# Shaping a minibinder against an IS110-like transposase domain

The target is the IS110-like N-terminal domain-containing transposase protein from Lactobacillales, possibly just one domain of it.

Target sequence: MQVTFGIDVSKFTSTICELISKSKNELTITNDCSGFIQLLKELSAFSKHPQIIFEATGVYSRRLQAFLKIMTMIM

Starting 78-residue binder: NEEVEFSDMTVDELIEYAKRNPNYAVGSLDPGRHKRVMKKFIKKLEKIAEKISDPDEFLIEMKDVAKEAKEEIKELEQ

Co-folded model of the target and the binder:
Amino acid sequence: MQVTFGIDVSKFTSTICELISKSKNELTITNDCSGFIQLLKELSAFSKHPQIIFEATGVYSRRLQAFLKIMTMIM
Amino acid sequence: NEEVEFSDMTVDELIEYAKRNPNYAVGSLDPGRHKRVMKKFIKKLEKIAEKISDPDEFLIEMKDVAKEAKEEIKELEQ
């Protein structure tokens, strides 16, 4: 079952929209260590390769982008 | 970049939107192959986060722990 995560990055938080087939779910994380760990836990709960879509060039996206890039090392 | 509600899109619409907007990246991760290594990795990150509040310093430490996890995965796949 394919899962897609759309991530809308803001200054202090990011809103994660989890799209699973026709179901939709939302989660908000802080743009810091604990928020990134929370996102990792969500991503690791799925057995299929989740797709992740986010704004890569925004000022507030650099830390999230760096976090996700590190995750590709082990996923 | 306009405010976009991802929850209003189907998966196909979201992928098409990302293709049209060069400011967006699309990637894929595979977290499920080595659950034990992933759980250990997450616990290490939680401990690092107890000591480091700066996200930039956290990411530096995270990268080092990720290298260890990658080596562990390589050992398991041999």

The binder's strand, around Ala25 to Gly27, pairs with the target strand carrying Ile52 and Phe54. Its first helix lies against target Thr4, Leu19 and Ile53, while its second and third cover a largely hydrophobic helical face that includes target Ile37, Leu40, Phe67 and Met71.

All structures and effects on binding here are computed, not measured. Each step changes the baseline, meaning the best design so far.

## Step 1: Pro31Ile and Leu45Phe

How do Pro31Ile and Leu45Phe compare with the baseline?

They probably match it in predicted binding, so the baseline stays. Binder loop residue 31 keeps target Leu43, Ser44 and Met75 but loses Pro50, while residue 45, in the second helix, shifts from target Ile37 to Leu40. Hydrophobic contacts seem merely to be traded.

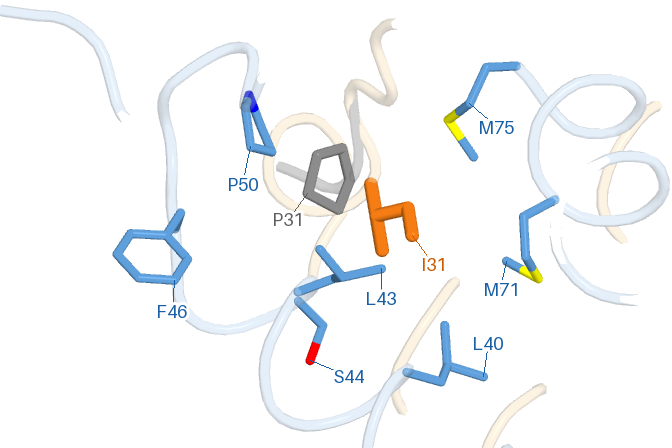
Pro31Ile near target Leu43, Ser44, Pro50 and Met75, with the old side chain gray, the new one orange and target residues blue. Dashes in these pictures mark polar contacts in a single prediction; some don't hold up in repeat predictions, and the text doesn't count them.

## Step 2: Asp8Lys

What does Asp8Lys do to affinity?

Predicted affinity holds steady, and the change is left behind. Either side chain in this binder loop only grazes target Lys24, which may be why reversing the charge matters little.

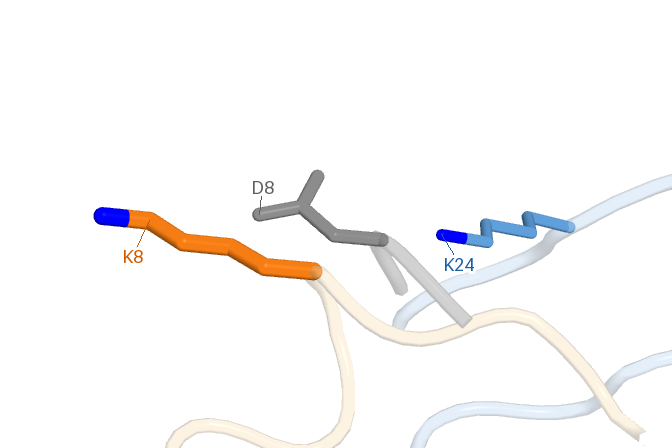
Asp8Lys beside target Lys24.

## Step 3: Ala49Ile and Leu59Arg

Would skipping Ala49Ile and Leu59Arg mean missing a better binder?

No, predicted binding falls sharply, and the pair is dropped. The variant has no reliable placement on the target. Binder Ala49, in the second helix, only skims target Cys33 and Ile37, while third-helix Leu59 packs against target Arg63, Ala66, Phe67 and Ile70. Isoleucine could crowd the first site, or arginine could bury a charge at the second.

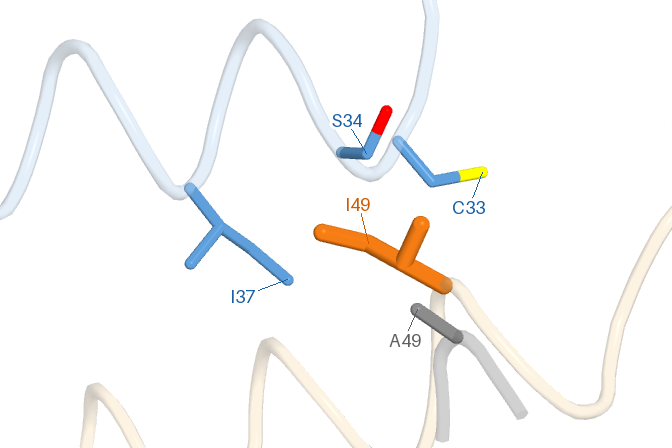
Ala49Ile laid onto the earlier design's pose, near target Cys33, Ser34 and Ile37.

## Step 4: Val26Ile and Phe58Trp

Are Val26Ile and Phe58Trp tolerated without loss of affinity?

Yes, predicted affinity even improves, and both enter the baseline. On the binder's strand, Ile26 adds target Gln51 to the existing Ile53 contact. In the third helix, Trp58 keeps target Cys33 and Ile37 and also reaches Phe36 and Phe67. Fuller packing plausibly helps, though neither change can be credited alone.

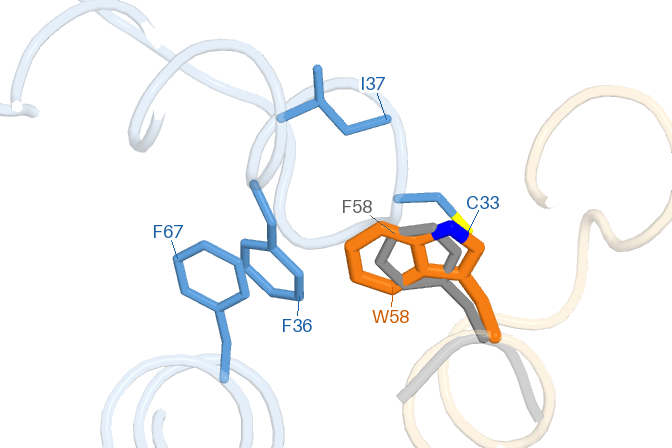
Phe58Trp among target Cys33, Phe36, Ile37 and Phe67.

## Step 5: Ile73Arg

What happens to binding with Ile73Arg?

It is predicted to weaken, so isoleucine stays. Binder Ile73, late in the third helix, hardly meets target Ile74 and Met75. Arginine packs against Ile74 and hydrogen-bonds to its backbone, but binder Ala66 and Ala69 lose their contacts with that residue. The new bond may not repay the lost packing.

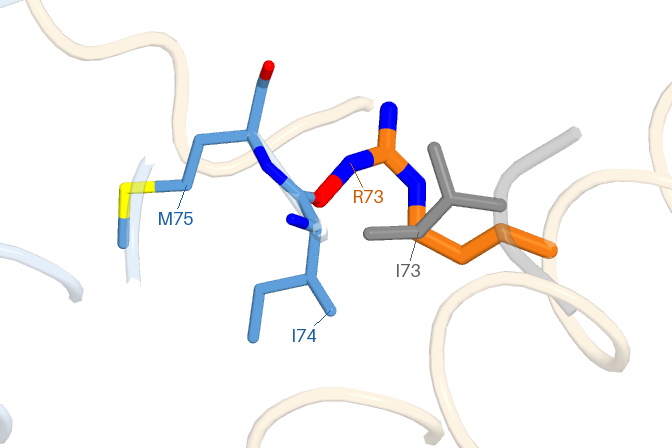
Ile73Arg beside target Ile74 and Met75.

## Step 6: Phe41Lys and Trp58Val

How does the design fare with Phe41Lys and Trp58Val?

Its predicted binding is far below the baseline's, and both are discarded. No dependable complex emerges. Binder Phe41, in the second helix, covers target Leu40, Met71 and Ile74, and Trp58 fills the site by target Phe36 and Phe67. Lysine brings charge to one greasy patch and valine likely underfills the other; either could be responsible.

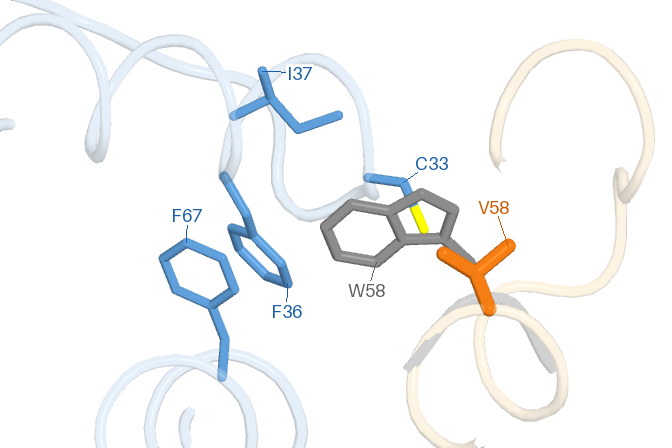
Trp58Val with target Cys33, Phe36, Ile37 and Phe67.

## Step 7: Glu46Leu and Lys63Trp

What effect do Glu46Leu and Lys63Trp have on affinity?

They lower it in the prediction and are not kept. In the binder's second helix, Leu46 still touches target Ile37 but cannot form glutamate's salt bridge with target Lys41. In the third, Trp63 meets only target Ile70, as lysine does. Losing the charge pair is a plausible, unisolated cause.

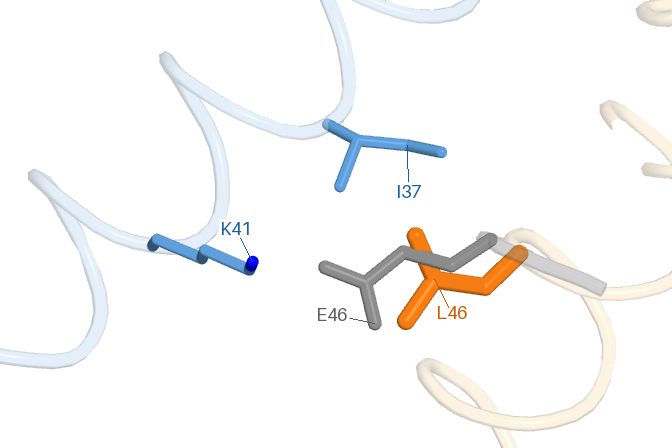
Glu46Leu near target Ile37 and Lys41.

## Step 8: Gly27Ile

Would passing over Gly27Ile forfeit a better binder?

Yes, it is predicted to bind better and joins the baseline. This binder strand position keeps its backbone hydrogen bond with target Ile52 and now packs against target Phe54 and Leu68. Isoleucine suits strands and appears to fill hydrophobic space that glycine leaves empty.

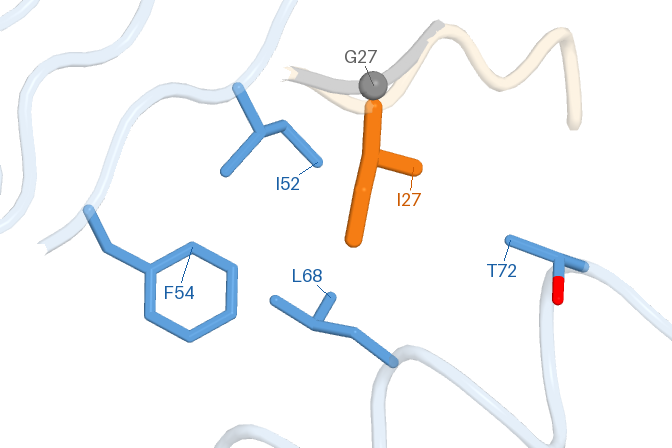
Gly27Ile among target Ile52, Phe54, Leu68 and Thr72.

## Step 9: Leu29Ile

Can the binder take Leu29Ile without losing affinity?

Yes, predicted affinity is about unchanged, and the baseline keeps leucine. The binder loop residue still packs against target Ile52, Met71 and Thr72, though it loses Met75 and a backbone hydrogen bond with Pro50. The remaining packing seems sufficient.

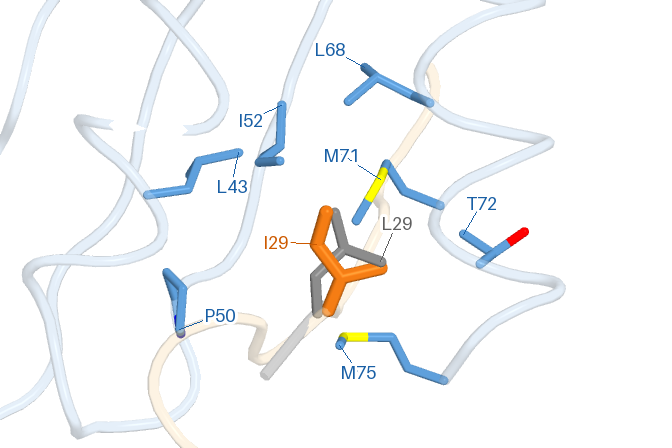
Leu29Ile near target Pro50, Ile52, Met71, Thr72 and Met75.

## Step 10: Val11Asp

What becomes of binding with Val11Asp?

Little changes in the prediction, so the baseline stands. In the binder's first helix, aspartate rests against target Thr4 and Leu19 just as valine does. The site apparently does not require a hydrophobic side chain.

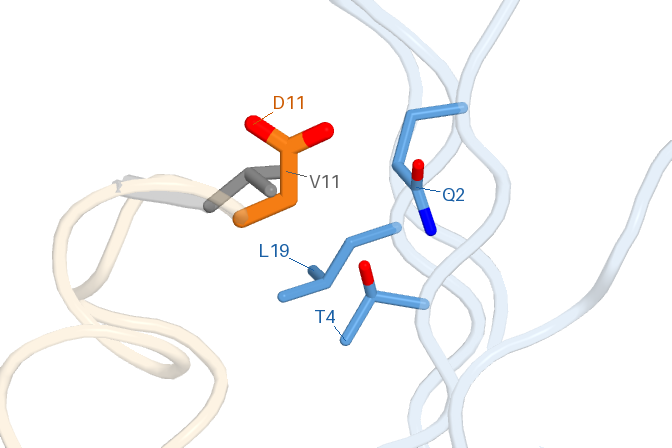
Val11Asp near target Gln2, Thr4 and Leu19.

## Step 11: Ile26Glu

How does Ile26Glu measure up against the baseline?

It probably underperforms in predicted binding and is set aside. Both side chains on the binder's strand touch target Ile53, but glutamate puts a charge against that nonpolar neighbour and favors strands less, which may explain the decline.

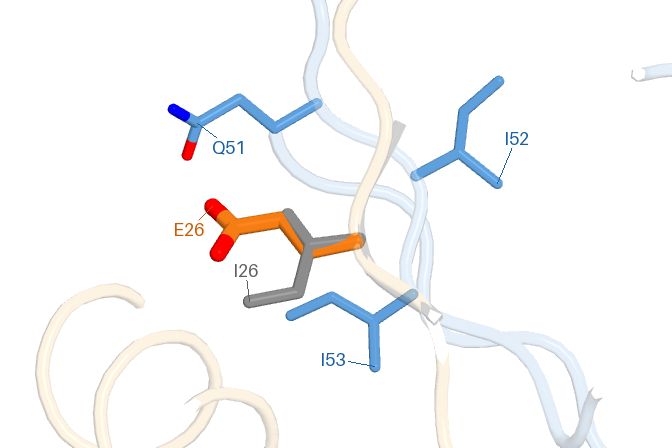
Ile26Glu beside target Gln51, Ile52 and Ile53.

## Step 12: Val11Ser

What does Val11Ser do to affinity?

It raises predicted affinity and is carried forward. Serine replaces valine's packing with hydrogen bonds to target Thr4 and the backbone of target Leu19. Binder Leu14 gains contact with both, and binder Ile15 with target Ile53. A small hydroxyl side chain may let the first helix settle closer, while the larger, charged aspartate forms neither bond.

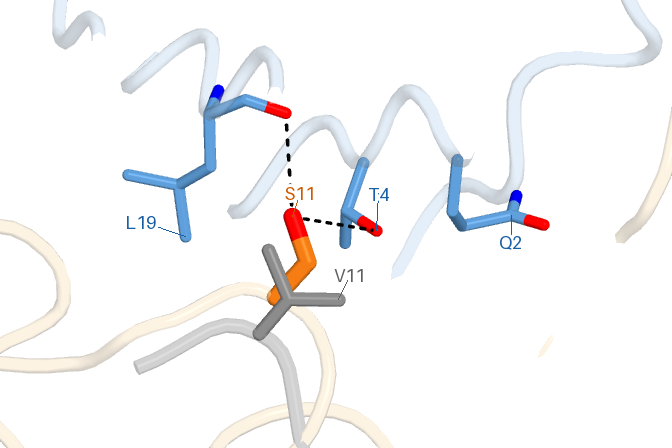
Val11Ser near target Gln2, Thr4 and Leu19.

## Step 13: Leu14Met and Ala25Trp

Would leaving out Leu14Met and Ala25Trp cost a better binder?

No, predicted binding is about the same, and neither is adopted. First-helix Met14 keeps target Thr4 and Leu19 but loses Ile53. On the binder's strand, Trp25 retains its backbone bond and packing with target Phe54 and adds Ala56, Gln65 and Lys69. Gains and losses may cancel.

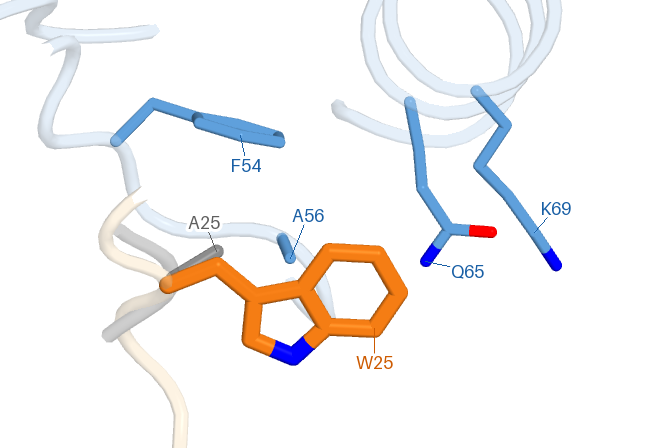
Ala25Trp near target Phe54, Ala56, Gln65 and Lys69.

## Step 14: Ile15Thr

Is Ile15Thr tolerated?

Yes, with predicted affinity essentially unchanged; the baseline remains. This first-helix residue exchanges packing on target Ile53 for a hydrogen bond to target Gln51. Binder Ser28 loses its own bond to Gln51, and Ser11 its bond to target Leu19, so the exchange looks even.

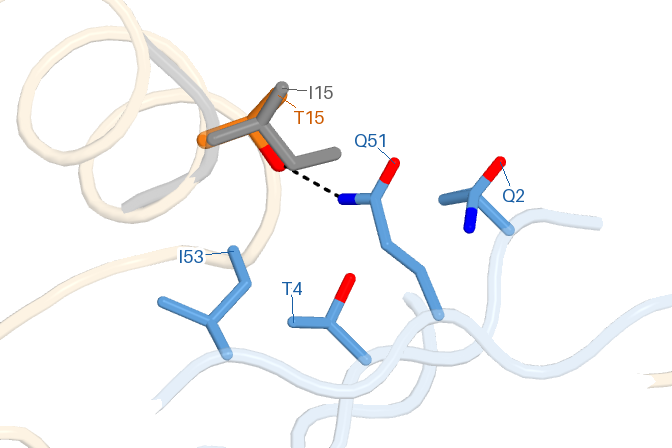
Ile15Thr near target Thr4, Gln51 and Ile53.

## Step 15: Ile26Val and Asp30Asn

What happens to binding with Ile26Val and Asp30Asn?

Predicted binding stays roughly level, and neither is retained. Binder Val26 touches target Ile53 as isoleucine does, suggesting that either branched hydrophobe serves. Loop residue Asn30 keeps aspartate's contact with target His49 and adds a hydrogen bond, without evident net benefit.

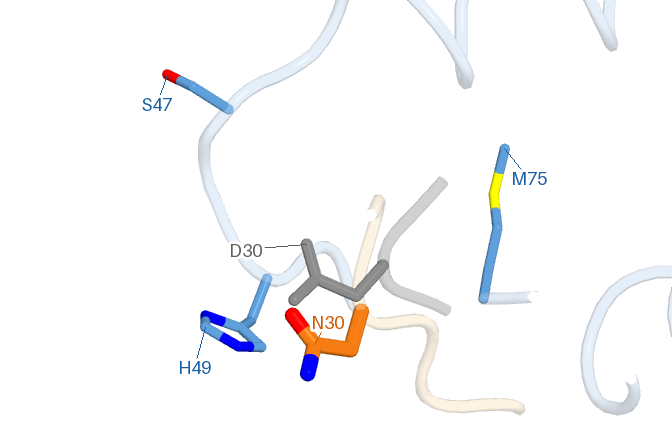
Asp30Asn near target Ser47, His49 and Met75.

## Step 16: Ser11Thr and Met38Phe

How do Ser11Thr and Met38Phe compare with the baseline?

They are predicted to bind less well and are dropped. Binder Thr11 packs against target Thr4 and Leu19 without serine's hydrogen bonds. In the second helix, Phe38 extends beyond target Met75 to Leu40, Ser44, Met71 and Ile74, while binder Phe41 loses target Leu40. Lost bonds, crowding or both could be to blame.

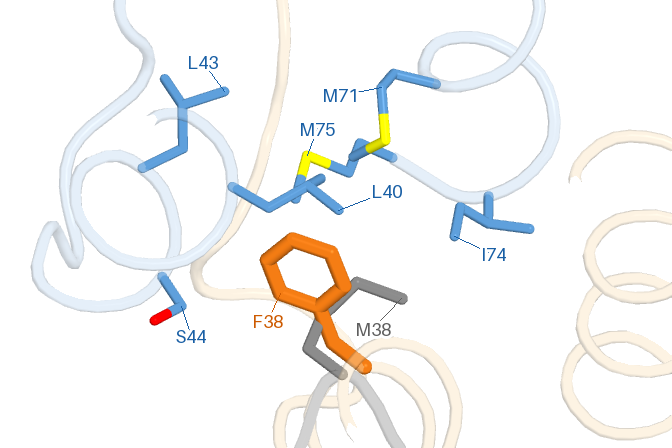
Met38Phe among target Leu40, Ser44, Met71, Ile74 and Met75.

## Step 17: Ile15Asn

How does Ile15Asn affect affinity?

There is no meaningful predicted shift, so isoleucine stays. Binder Asn15 still touches target Ile53 and hydrogen-bonds to Thr4 and Gln51, while binder Ser11 loses its bond to target Leu19. As with threonine here, new polar contacts seem only to substitute for others.

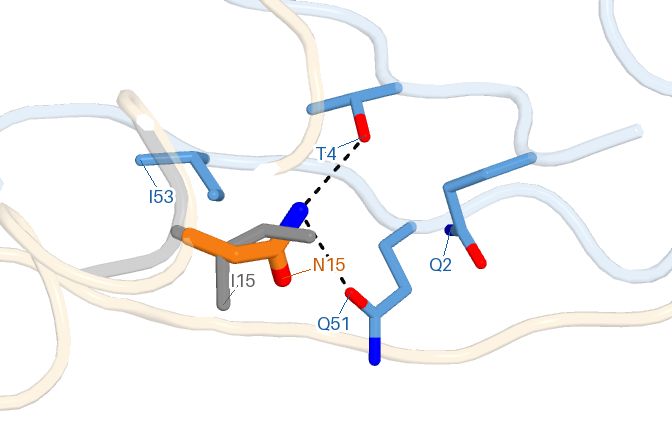
Ile15Asn near target Thr4, Gln51 and Ile53.

## Step 18: Ile60Glu

Would omitting Ile60Glu mean missing a better binder?

No, it is predicted to bind about equally and is left out. Neither side chain at this third-helix position makes lasting contact with the target, which probably explains the indifference.

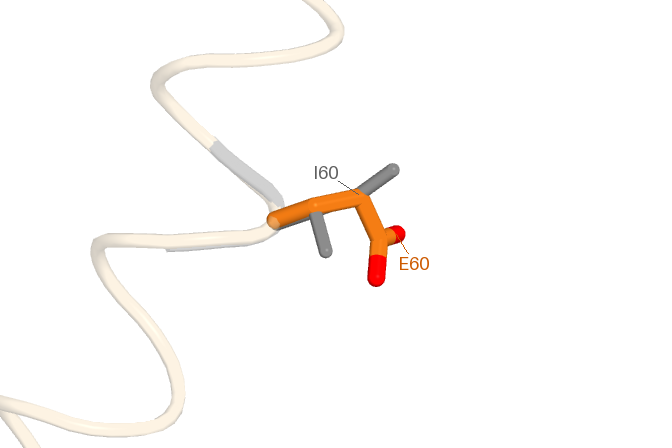
Ile60Glu, with no target residue close enough to draw.

## What the target wants

The best design comes from step 12 and carries Val11Ser, Val26Ile, Gly27Ile and Phe58Trp. Its interface is confidently modelled, and its predicted binding is far better than the starting design's.

Final sequence: NEEVEFSDMTSDELIEYAKRNPNYAIISLDPGRHKRVMKKFIKKLEKIAEKISDPDEWLIEMKDVAKEAKEEIKELEQ

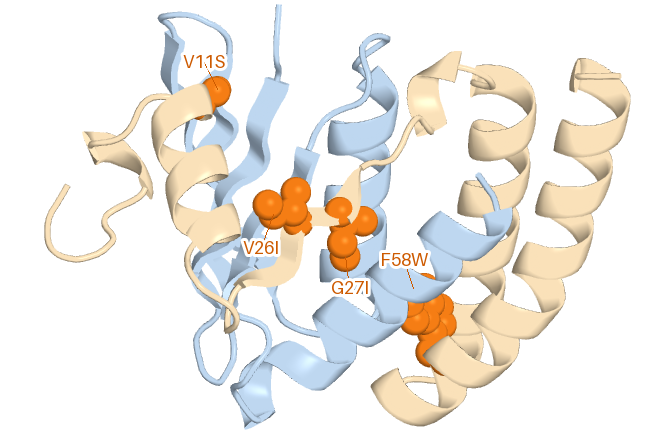
The final complex, with the target pale blue, the binder pale orange and side chains that differ from the start as orange spheres.

The predictions favor a binder strand paired with target Ile52 and Phe54, carrying a branched hydrophobe at 26 and isoleucine at 27 to reach target Phe54 and Leu68. At binder position 11, they favor a small serine that can hydrogen-bond near target Thr4.

On the target's helical face, the favored designs keep hydrophobes at binder positions 29, 41, 59 and 62, tryptophan at 58, and salt bridges from binder Glu46 to target Lys41 and from binder Asp56 to target Arg62 and Arg63. These choices rest on paired changes or modelled contacts, so their individual worth is less certain. Binder positions 8, 15 and 60 appear permissive.

The predictions argue against glutamate at 26 and arginine at 73. The steepest predicted losses come from pairs that put a positive charge at 41 or 59, alongside a smaller residue at 58 or a larger one at 49, respectively. Extra bulk or an extra hydrogen bond tends to bring no predicted gain when it displaces contacts the binder already makes.